# Minibinder on an HI0074 family nucleotidyltransferase substrate-binding subunit

The surface covered by this binder was a helical face of the target with a greasy, partly aromatic center. Charged side chains of both signs were scattered around it, so a binder here had to bury nonpolar groups and also answer charges. The target was the HI0074 family nucleotidyltransferase substrate-binding subunit from Negativicutes, possibly one domain of it. All structures and binding outcomes below were computed by structure prediction; none was measured.

Target: MIQRFEFSFELIWKCAKEHLYVQDGIDAASPKKVIRACRETGLLSEAETEQALKMVDDRNLTTHIYDEAFAASLIGRFPEYDAVMHSWLEKLK

Starting binder, 88 residues: YNDLDDLDDDIDVALVYALAKFIIKRIKKMKKKKKSKKGKKYKKYIKDLIKDLIKTALRVIDDILEDDDNEELRELKKLLEEAEKELD

This is the structural model for those sequences.
Amino acid sequence: MIQRFEFSFELIWKCAKEHLYVQDGIDAASPKKVIRACRETGLLSEAETEQALKMVDDRNLTTHIYDEAFAASLIGRFPEYDAVMHSWLEKLK
Amino acid sequence: YNDLDDLDDDIDVALVYALAKFIIKRIKKMKKKKKSKKGKKYKKYIKDLIKDLIKTALRVIDDILEDDDNEELRELKKLLEEAEKELD
């Protein structure tokens, strides 16, 4: 469950990184830099950008600390995160 | 019982499918642009990014296949593996 989120998010922000470099000449070296560049270039709305930045924070927490309350809260956010990632991919096409 | 359209509290398998197809499409476009005027550092950077994308996609696909055998994902996995070998 959480592992699929980790891998899927890693995959889409790296797809965005490739897009930014090829299309815009932007070399963003971190997930948050990629996400902010996507907002500035119109690939993410302001609201989607806020959600994507939360995904970075959540992904970082999953690699260091297990907490039942955190895990439940994160899984509760998956429907929104999934929708943002679908919208993001549509913009990268 | 396995309904491919039945979405639960997990990240959507359809998203993984779309991402894998997107990566394959990007690889085909990259091969078509063989005569880029960009230098060796640019070409190596893009090649390394695409390889990293393929490896990440294979991890997600393998995670799904552990729980649910899906012929279409196995075919995408094979295509990604073949594309990775061609990128040398």

The binder met this face with a loop (around D10 to D12) and two helices. The loop and the start of helix 1 lay near the target's R4, F78, D82, M85 and H86. Further along, helix 1 reached the target's L11, C15 and L89, while helix 2 ran past the target's Y21, E18, K14, E10 and F7. Each mutant below was made from the best design so far and compared with it.

## 1. L19->W

L19->W on the binder: predicted binding down vs. the best design so far. L19, in helix 1, had rested on the target's L11, I12 and L89. W19 kept all three and added the target's S8, but the binder's loop lost two links to the target's R4: the D10 salt bridge and the I11 backbone H-bond. The larger side chain may have fitted locally at the loop's expense. The starting design stayed the best.

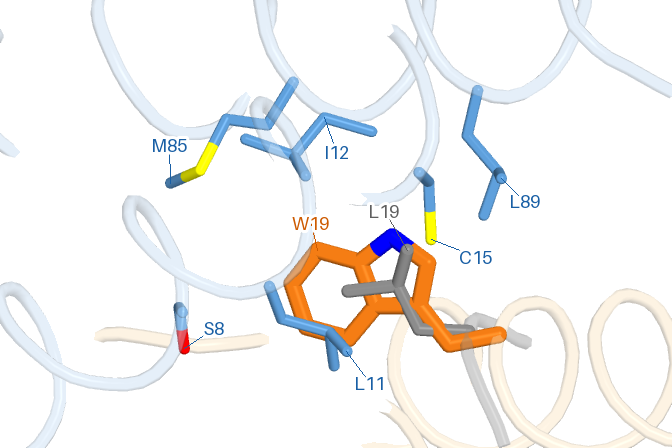
Close-up of L19->W, with the old side chain in gray, the new one in orange and target residues, including L11, I12 and L89, in blue. Dashes in these pictures mark polar contacts in a single prediction; the text counts only contacts that most of the models share.

## 2. F22->L/R26->H

Model output for F22->L/R26->H: unaltered binding to the target. Both positions are in helix 1. F22 had touched the target's C15, L89, L92 and K93, and L22 kept only L92. R26 had formed a salt bridge with the target's E18, which H26 replaced with an H-bond, also touching the target's V22. Retaining a polar partner for E18 may have helped offset the smaller nonpolar contact, though the pair was not separated. It was not carried forward.

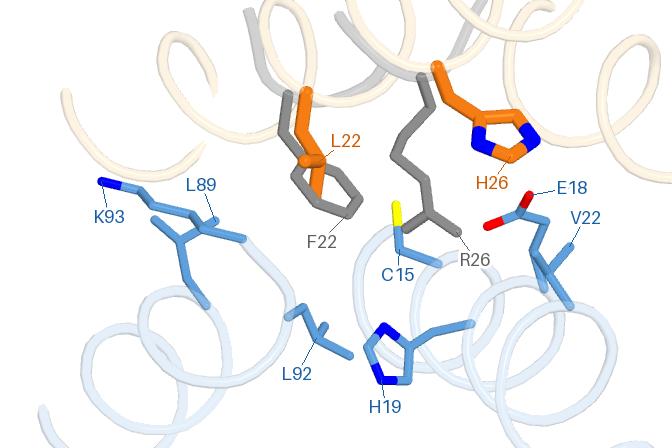
Close-up of F22->L/R26->H near the target's C15, E18, V22, L89 and L92.

## 3. A14->H

Predicted binding strength for the A14->H mutant seemed level with the best design so far. A14, early in helix 1, had only grazed the target's H86, and H14 made no lasting contact with the target at all. With so little contact before or after, a flat result was unsurprising. The starting design remained the reference.

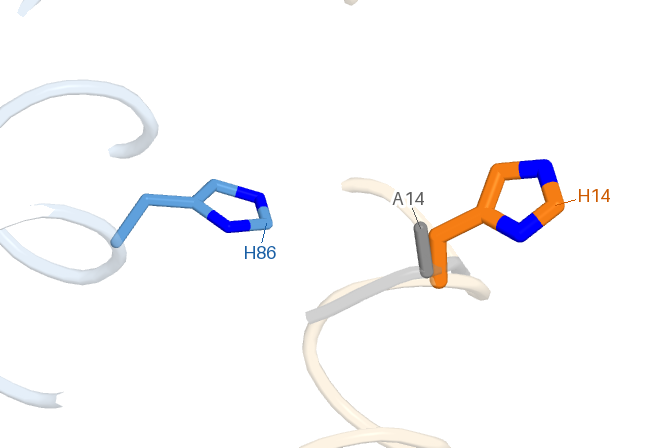
Close-up of A14->H beside the target's H86.

## 4. L15->V

The L15->V mutant of this binder was predicted to be no different from the best design so far in binding. L15, in helix 1, had sat against the target's M85 and H86, and V15 still touched both. The shorter side chain was still nonpolar, which was probably enough at this spot. The swap was not kept.

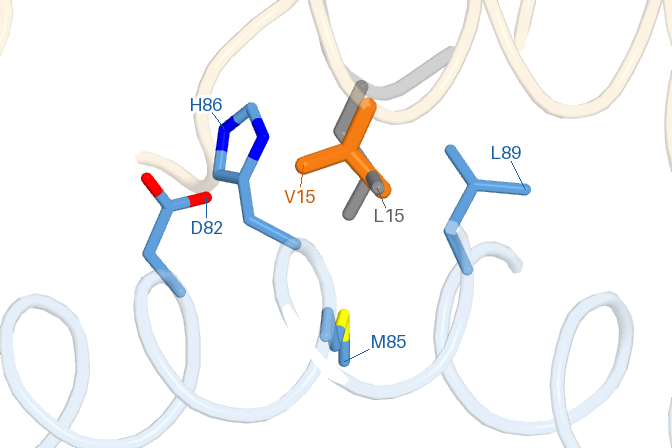
Close-up of L15->V near the target's M85 and H86.

## 5. Y42->K

Mutant Y42->K; predicted target binding preserved. Y42, in helix 2, had leaned on the target's Y21, while K42 made only slight contact with it. Losing most of an aromatic contact without a predicted penalty suggests that Y42 had contributed little. The starting design was still the best so far.

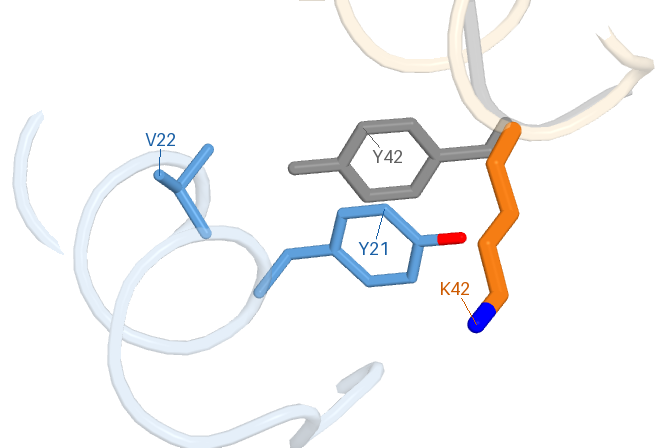
Close-up of Y42->K near the target's Y21 and V22.

## 6. L49->Y/L53->W

Entry type: mutant. Swap: L49->Y/L53->W. Predicted verdict: destabilizing for binding. Both residues are in helix 2. L49 had covered the target's K17 and E18, whereas Y49 kept just an H-bond to K17. L53 had touched the target's K14 and C15, and W53 exchanged C15 for L11. Two bulky rings in place of leucines may have disturbed the helix's fit, since the binder's D52 and Y42 also lost packing contacts. The pair leaves the share of each swap unknown, and it was set aside.

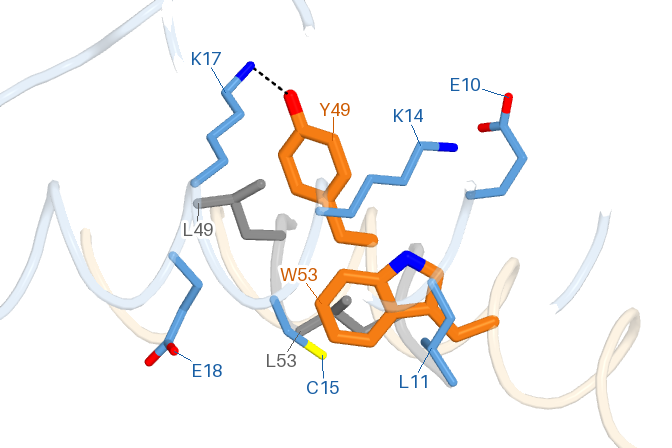
Close-up of L49->Y/L53->W around the target's L11, K14, C15, K17 and E18.

## 7. V60->I

V60->I on the binder: predicted binding flat vs. the best design so far. V60, in helix 2, had touched the target's F7. I60 kept that contact and reached the target's R4 and S8 as well. The added nonpolar bulk was evidently tolerated, but the extra contacts brought no predicted gain. The starting design carried on as the reference.

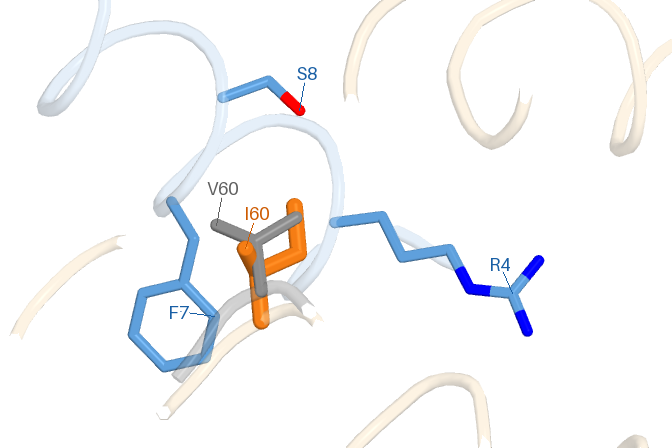
Close-up of V60->I near the target's R4, F7 and S8.

## 8. D12->F

Model output for D12->F: improved binding to the target. D12, in the loop, had made a backbone H-bond to the target's D82 and an H-bond to its H86, but its negative charge sat close to that of D82. F12 gave up those bonds and instead lay against the target's R4, F5, F78, D82 and M85. Swapping a repelling charge for an aromatic ring among largely nonpolar neighbors likely explains the gain. This mutant became the best design so far, and F12 was carried forward.

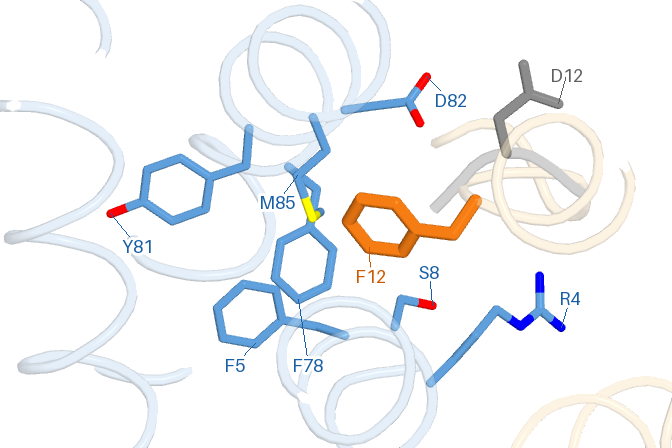
Close-up of D12->F among the target's R4, F5, F78, D82 and M85.

## 9. I11->H/L53->E

Predicted binding strength for the I11->H/L53->E mutant seemed lower than for the best design so far. I11, in the loop, had touched the target's M1, F78 and D82 and made a backbone H-bond to its R4. H11 held on to F78, gained P79 and lost the rest. In helix 2, E53 formed a salt bridge with the target's K14 but also brought a like charge close to its E10. Trading a nonpolar side chain for a more polar one at position 11 may have hurt, though the swaps came together. The D12->F design stayed the best.

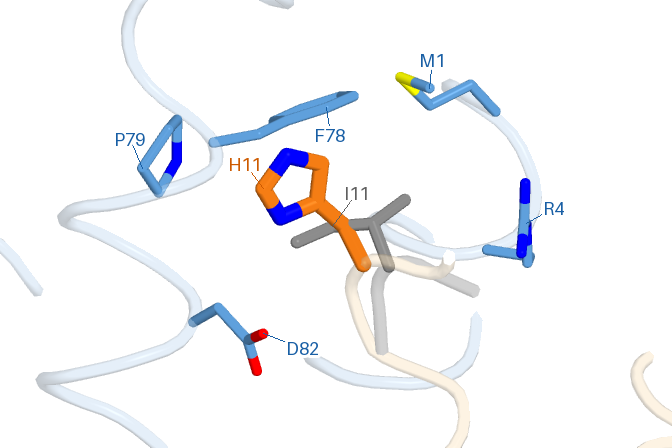
Close-up of I11->H near the target's M1, R4, F78, P79 and D82.

## 10. I11->N/V60->M

The I11->N/V60->M mutant of this binder was predicted to be a weaker binder than the best design so far. N11 kept only the target's D82 from the contacts of I11, losing M1, F78 and the backbone H-bond to R4. M60, in helix 2, still touched the target's F7, as V60 had. The polar N11 was probably a poor replacement for isoleucine beside F78, but M60 cannot be cleared. Neither swap was kept.

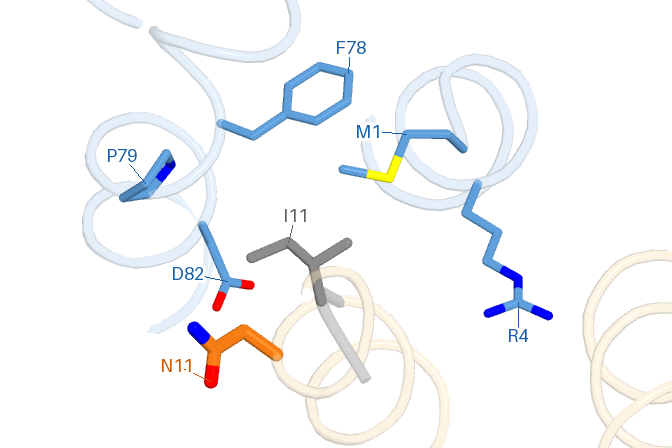
Close-up of I11->N near the target's M1, R4, F78 and D82.

## 11. Y45->K/R59->K

Mutant Y45->K/R59->K; predicted target binding enhanced. Both residues are in helix 2. Y45 had touched the target's Y21 and made an H-bond to its D27; K45 kept Y21 and formed a salt bridge with D27. K59 reproduced the contacts of R59, touching the target's F7 and pairing with its E10. The new opposite-charge pair at D27 is a plausible source of the gain, but the swaps were not tested apart. Both were carried forward in the new best design so far.

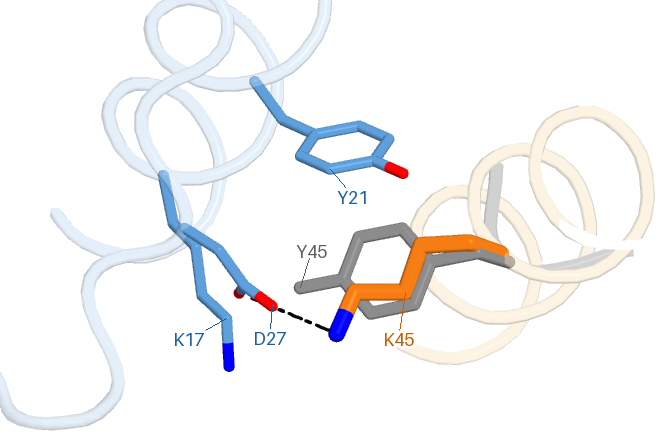
Close-up of Y45->K near the target's K17, Y21 and D27.

## 12. V16->I/K59->R

Entry type: mutant. Swap: V16->I/K59->R. Predicted verdict: destabilizing for binding. V16, in helix 1, had only brushed the target's S8, and I16 sat more firmly against it. In helix 2, R59 held no lasting contact, losing the target's F7 and the salt bridge with its E10. That lost charge pair may have mattered, but I16 changed at the same time. K59 and V16 stayed in the best design so far.

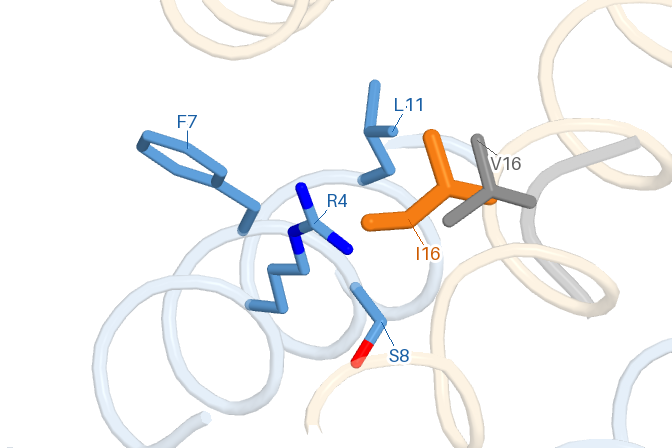
Close-up of V16->I near the target's R4, F7, S8 and L11.

## 13. L4->M

L4->M on the binder: predicted binding flat vs. the best design so far. L4 lies in the loop near the start of the chain and had no lasting contact with the target; neither did M4. One nonpolar side chain replaced another away from the interface, so little change was to be expected. The reference did not move.

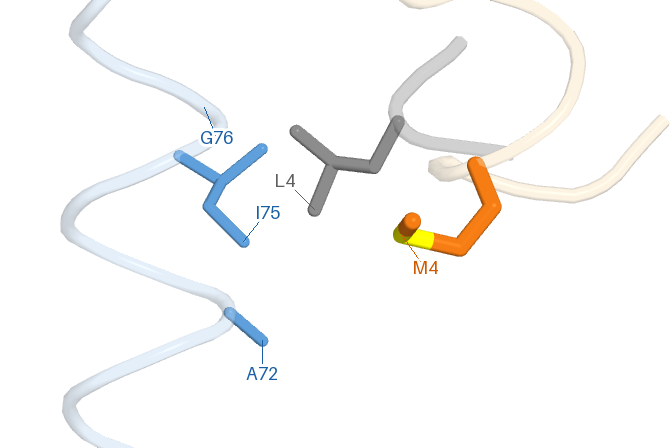
Close-up of L4->M, with the target's A72, I75 and G76 drawn.

## 14. L15->R

Model output for L15->R: impaired binding to the target. L15 had touched the target's M85 and H86. R15 kept M85, lost H86, and gained an H-bond to the target's S8 and a salt bridge with its D82. Meanwhile, the binder's D9 and I11 lost their backbone H-bonds to the target's R4. A long, charged side chain was probably a poor substitute for a compact nonpolar one here, even with a charge partner. L15 was retained.

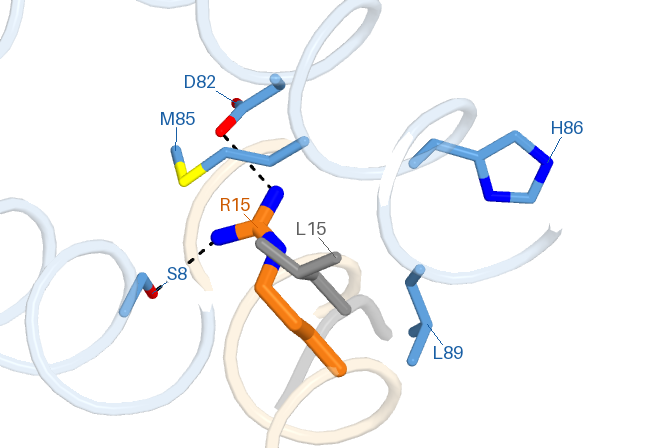
Close-up of L15->R near the target's S8, D82, M85 and H86.

## 15. V60->L/D63->S

Predicted binding strength for the V60->L/D63->S mutant seemed lower than for the best design so far. Both residues are in helix 2. L60 kept the target's F7 and added its R4 and S8. S63 still touched F7 but lost the H-bond that D63 had made to the target's Q3. The shorter, uncharged serine may have been the weak point, though the pair does not prove it. The best design so far was unchanged.

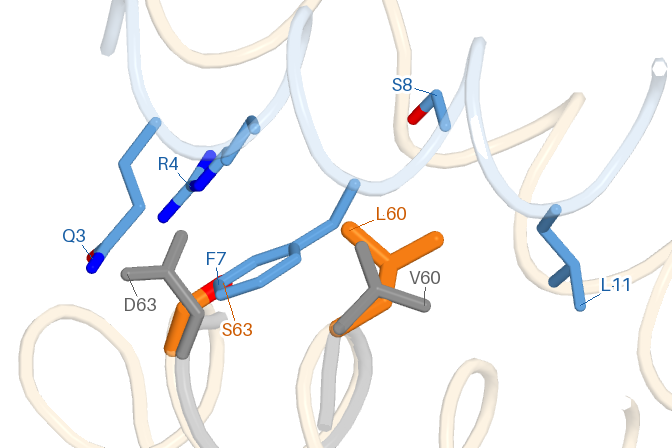
Close-up of V60->L/D63->S near the target's Q3, R4, F7 and S8.

## 16. L49->W

The L49->W mutant of this binder was predicted to be a weaker binder than the best design so far. In helix 2, L49 had touched the target's K17, E18 and Y21, and W49 touched the same three. Elsewhere, K59 lost its salt bridge with the target's E10 and D63 its H-bond to Q3. The bulk of tryptophan may have upset neighboring contacts while preserving its own. L49 was kept.

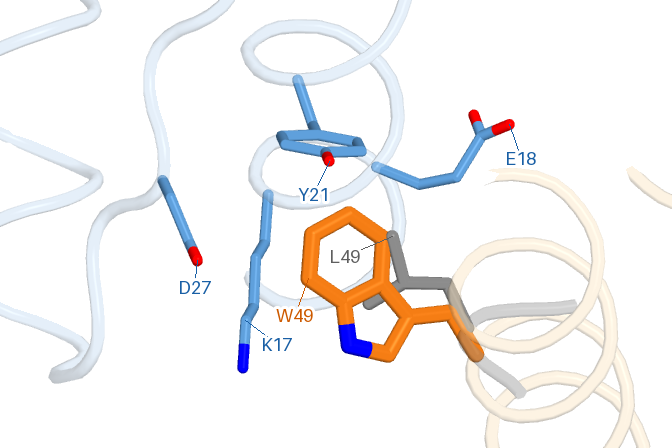
Close-up of L49->W near the target's K17, E18 and Y21.

## 17. I23->V

Mutant I23->V; predicted target binding enhanced. I23, in helix 1, had sat against the target's L11 and C15, and the smaller V23 touched both only lightly. Nearby, the binder's T56 gained an H-bond to the target's K14. The lighter contacts at position 23 do not explain the gain, and whether the T56 bond does is uncertain. V23 was carried forward.

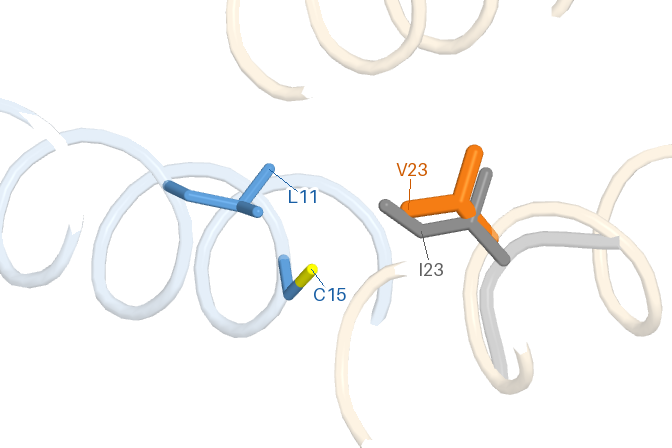
Close-up of I23->V near the target's L11 and C15.

## Final design

The best design overall was the I23->V mutant, which combined D12->F, Y45->K, R59->K and I23->V. It was predicted to bind far better than the starting design, with a confidently modelled interface.

Final binder: YNDLDDLDDDIFVALVYALAKFVIKRIKKMKKKKKSKKGKKYKKKIKDLIKDLIKTALKVIDDILEDDDNEELRELKKLLEEAEKELD

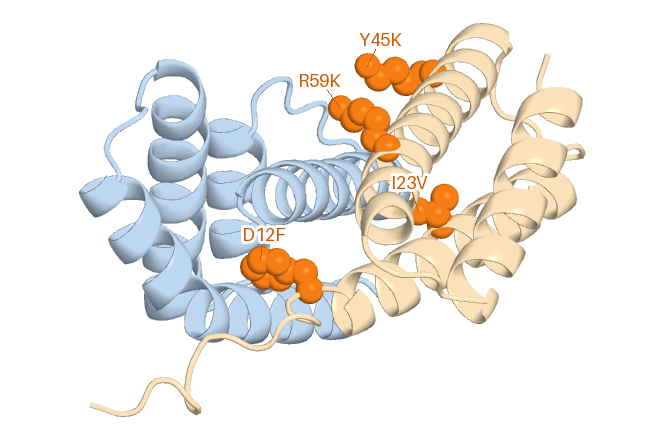
The whole final complex, with the target in pale blue, the binder in pale orange and the side chains that differ from the start as orange spheres.

## What this target wants from a binder

The predictions favored a nonpolar loop against the target's F78 and M85. F12 suited that spot better than an acid beside the target's D82. I11 also appeared worth keeping: both polar replacements came with predicted losses, although each had a partner swap.

Along helix 1, position 15 favored a compact nonpolar side chain: valine held level and arginine did not. Position 19 favored leucine over tryptophan next to the target's L11 and L89, and position 23 favored valine over isoleucine.

Helix 2 appeared to need well-placed charges. K45 faced the target's D27 and K59 its E10, though the two lysines arrived together and their separate values are unknown. D63, facing the target's Q3, was probably worth keeping, with the same caution. L49 was best left as leucine: tryptophan alone was predicted to weaken binding, as was tyrosine in a pair. Position 60 accepted isoleucine without gain.

The main things to avoid were acids near the target's D82, oversized rings at positions 19 and 49, and swaps that cost the loop its backbone H-bonds to the target's R4. More contacts did not reliably mean stronger predicted binding.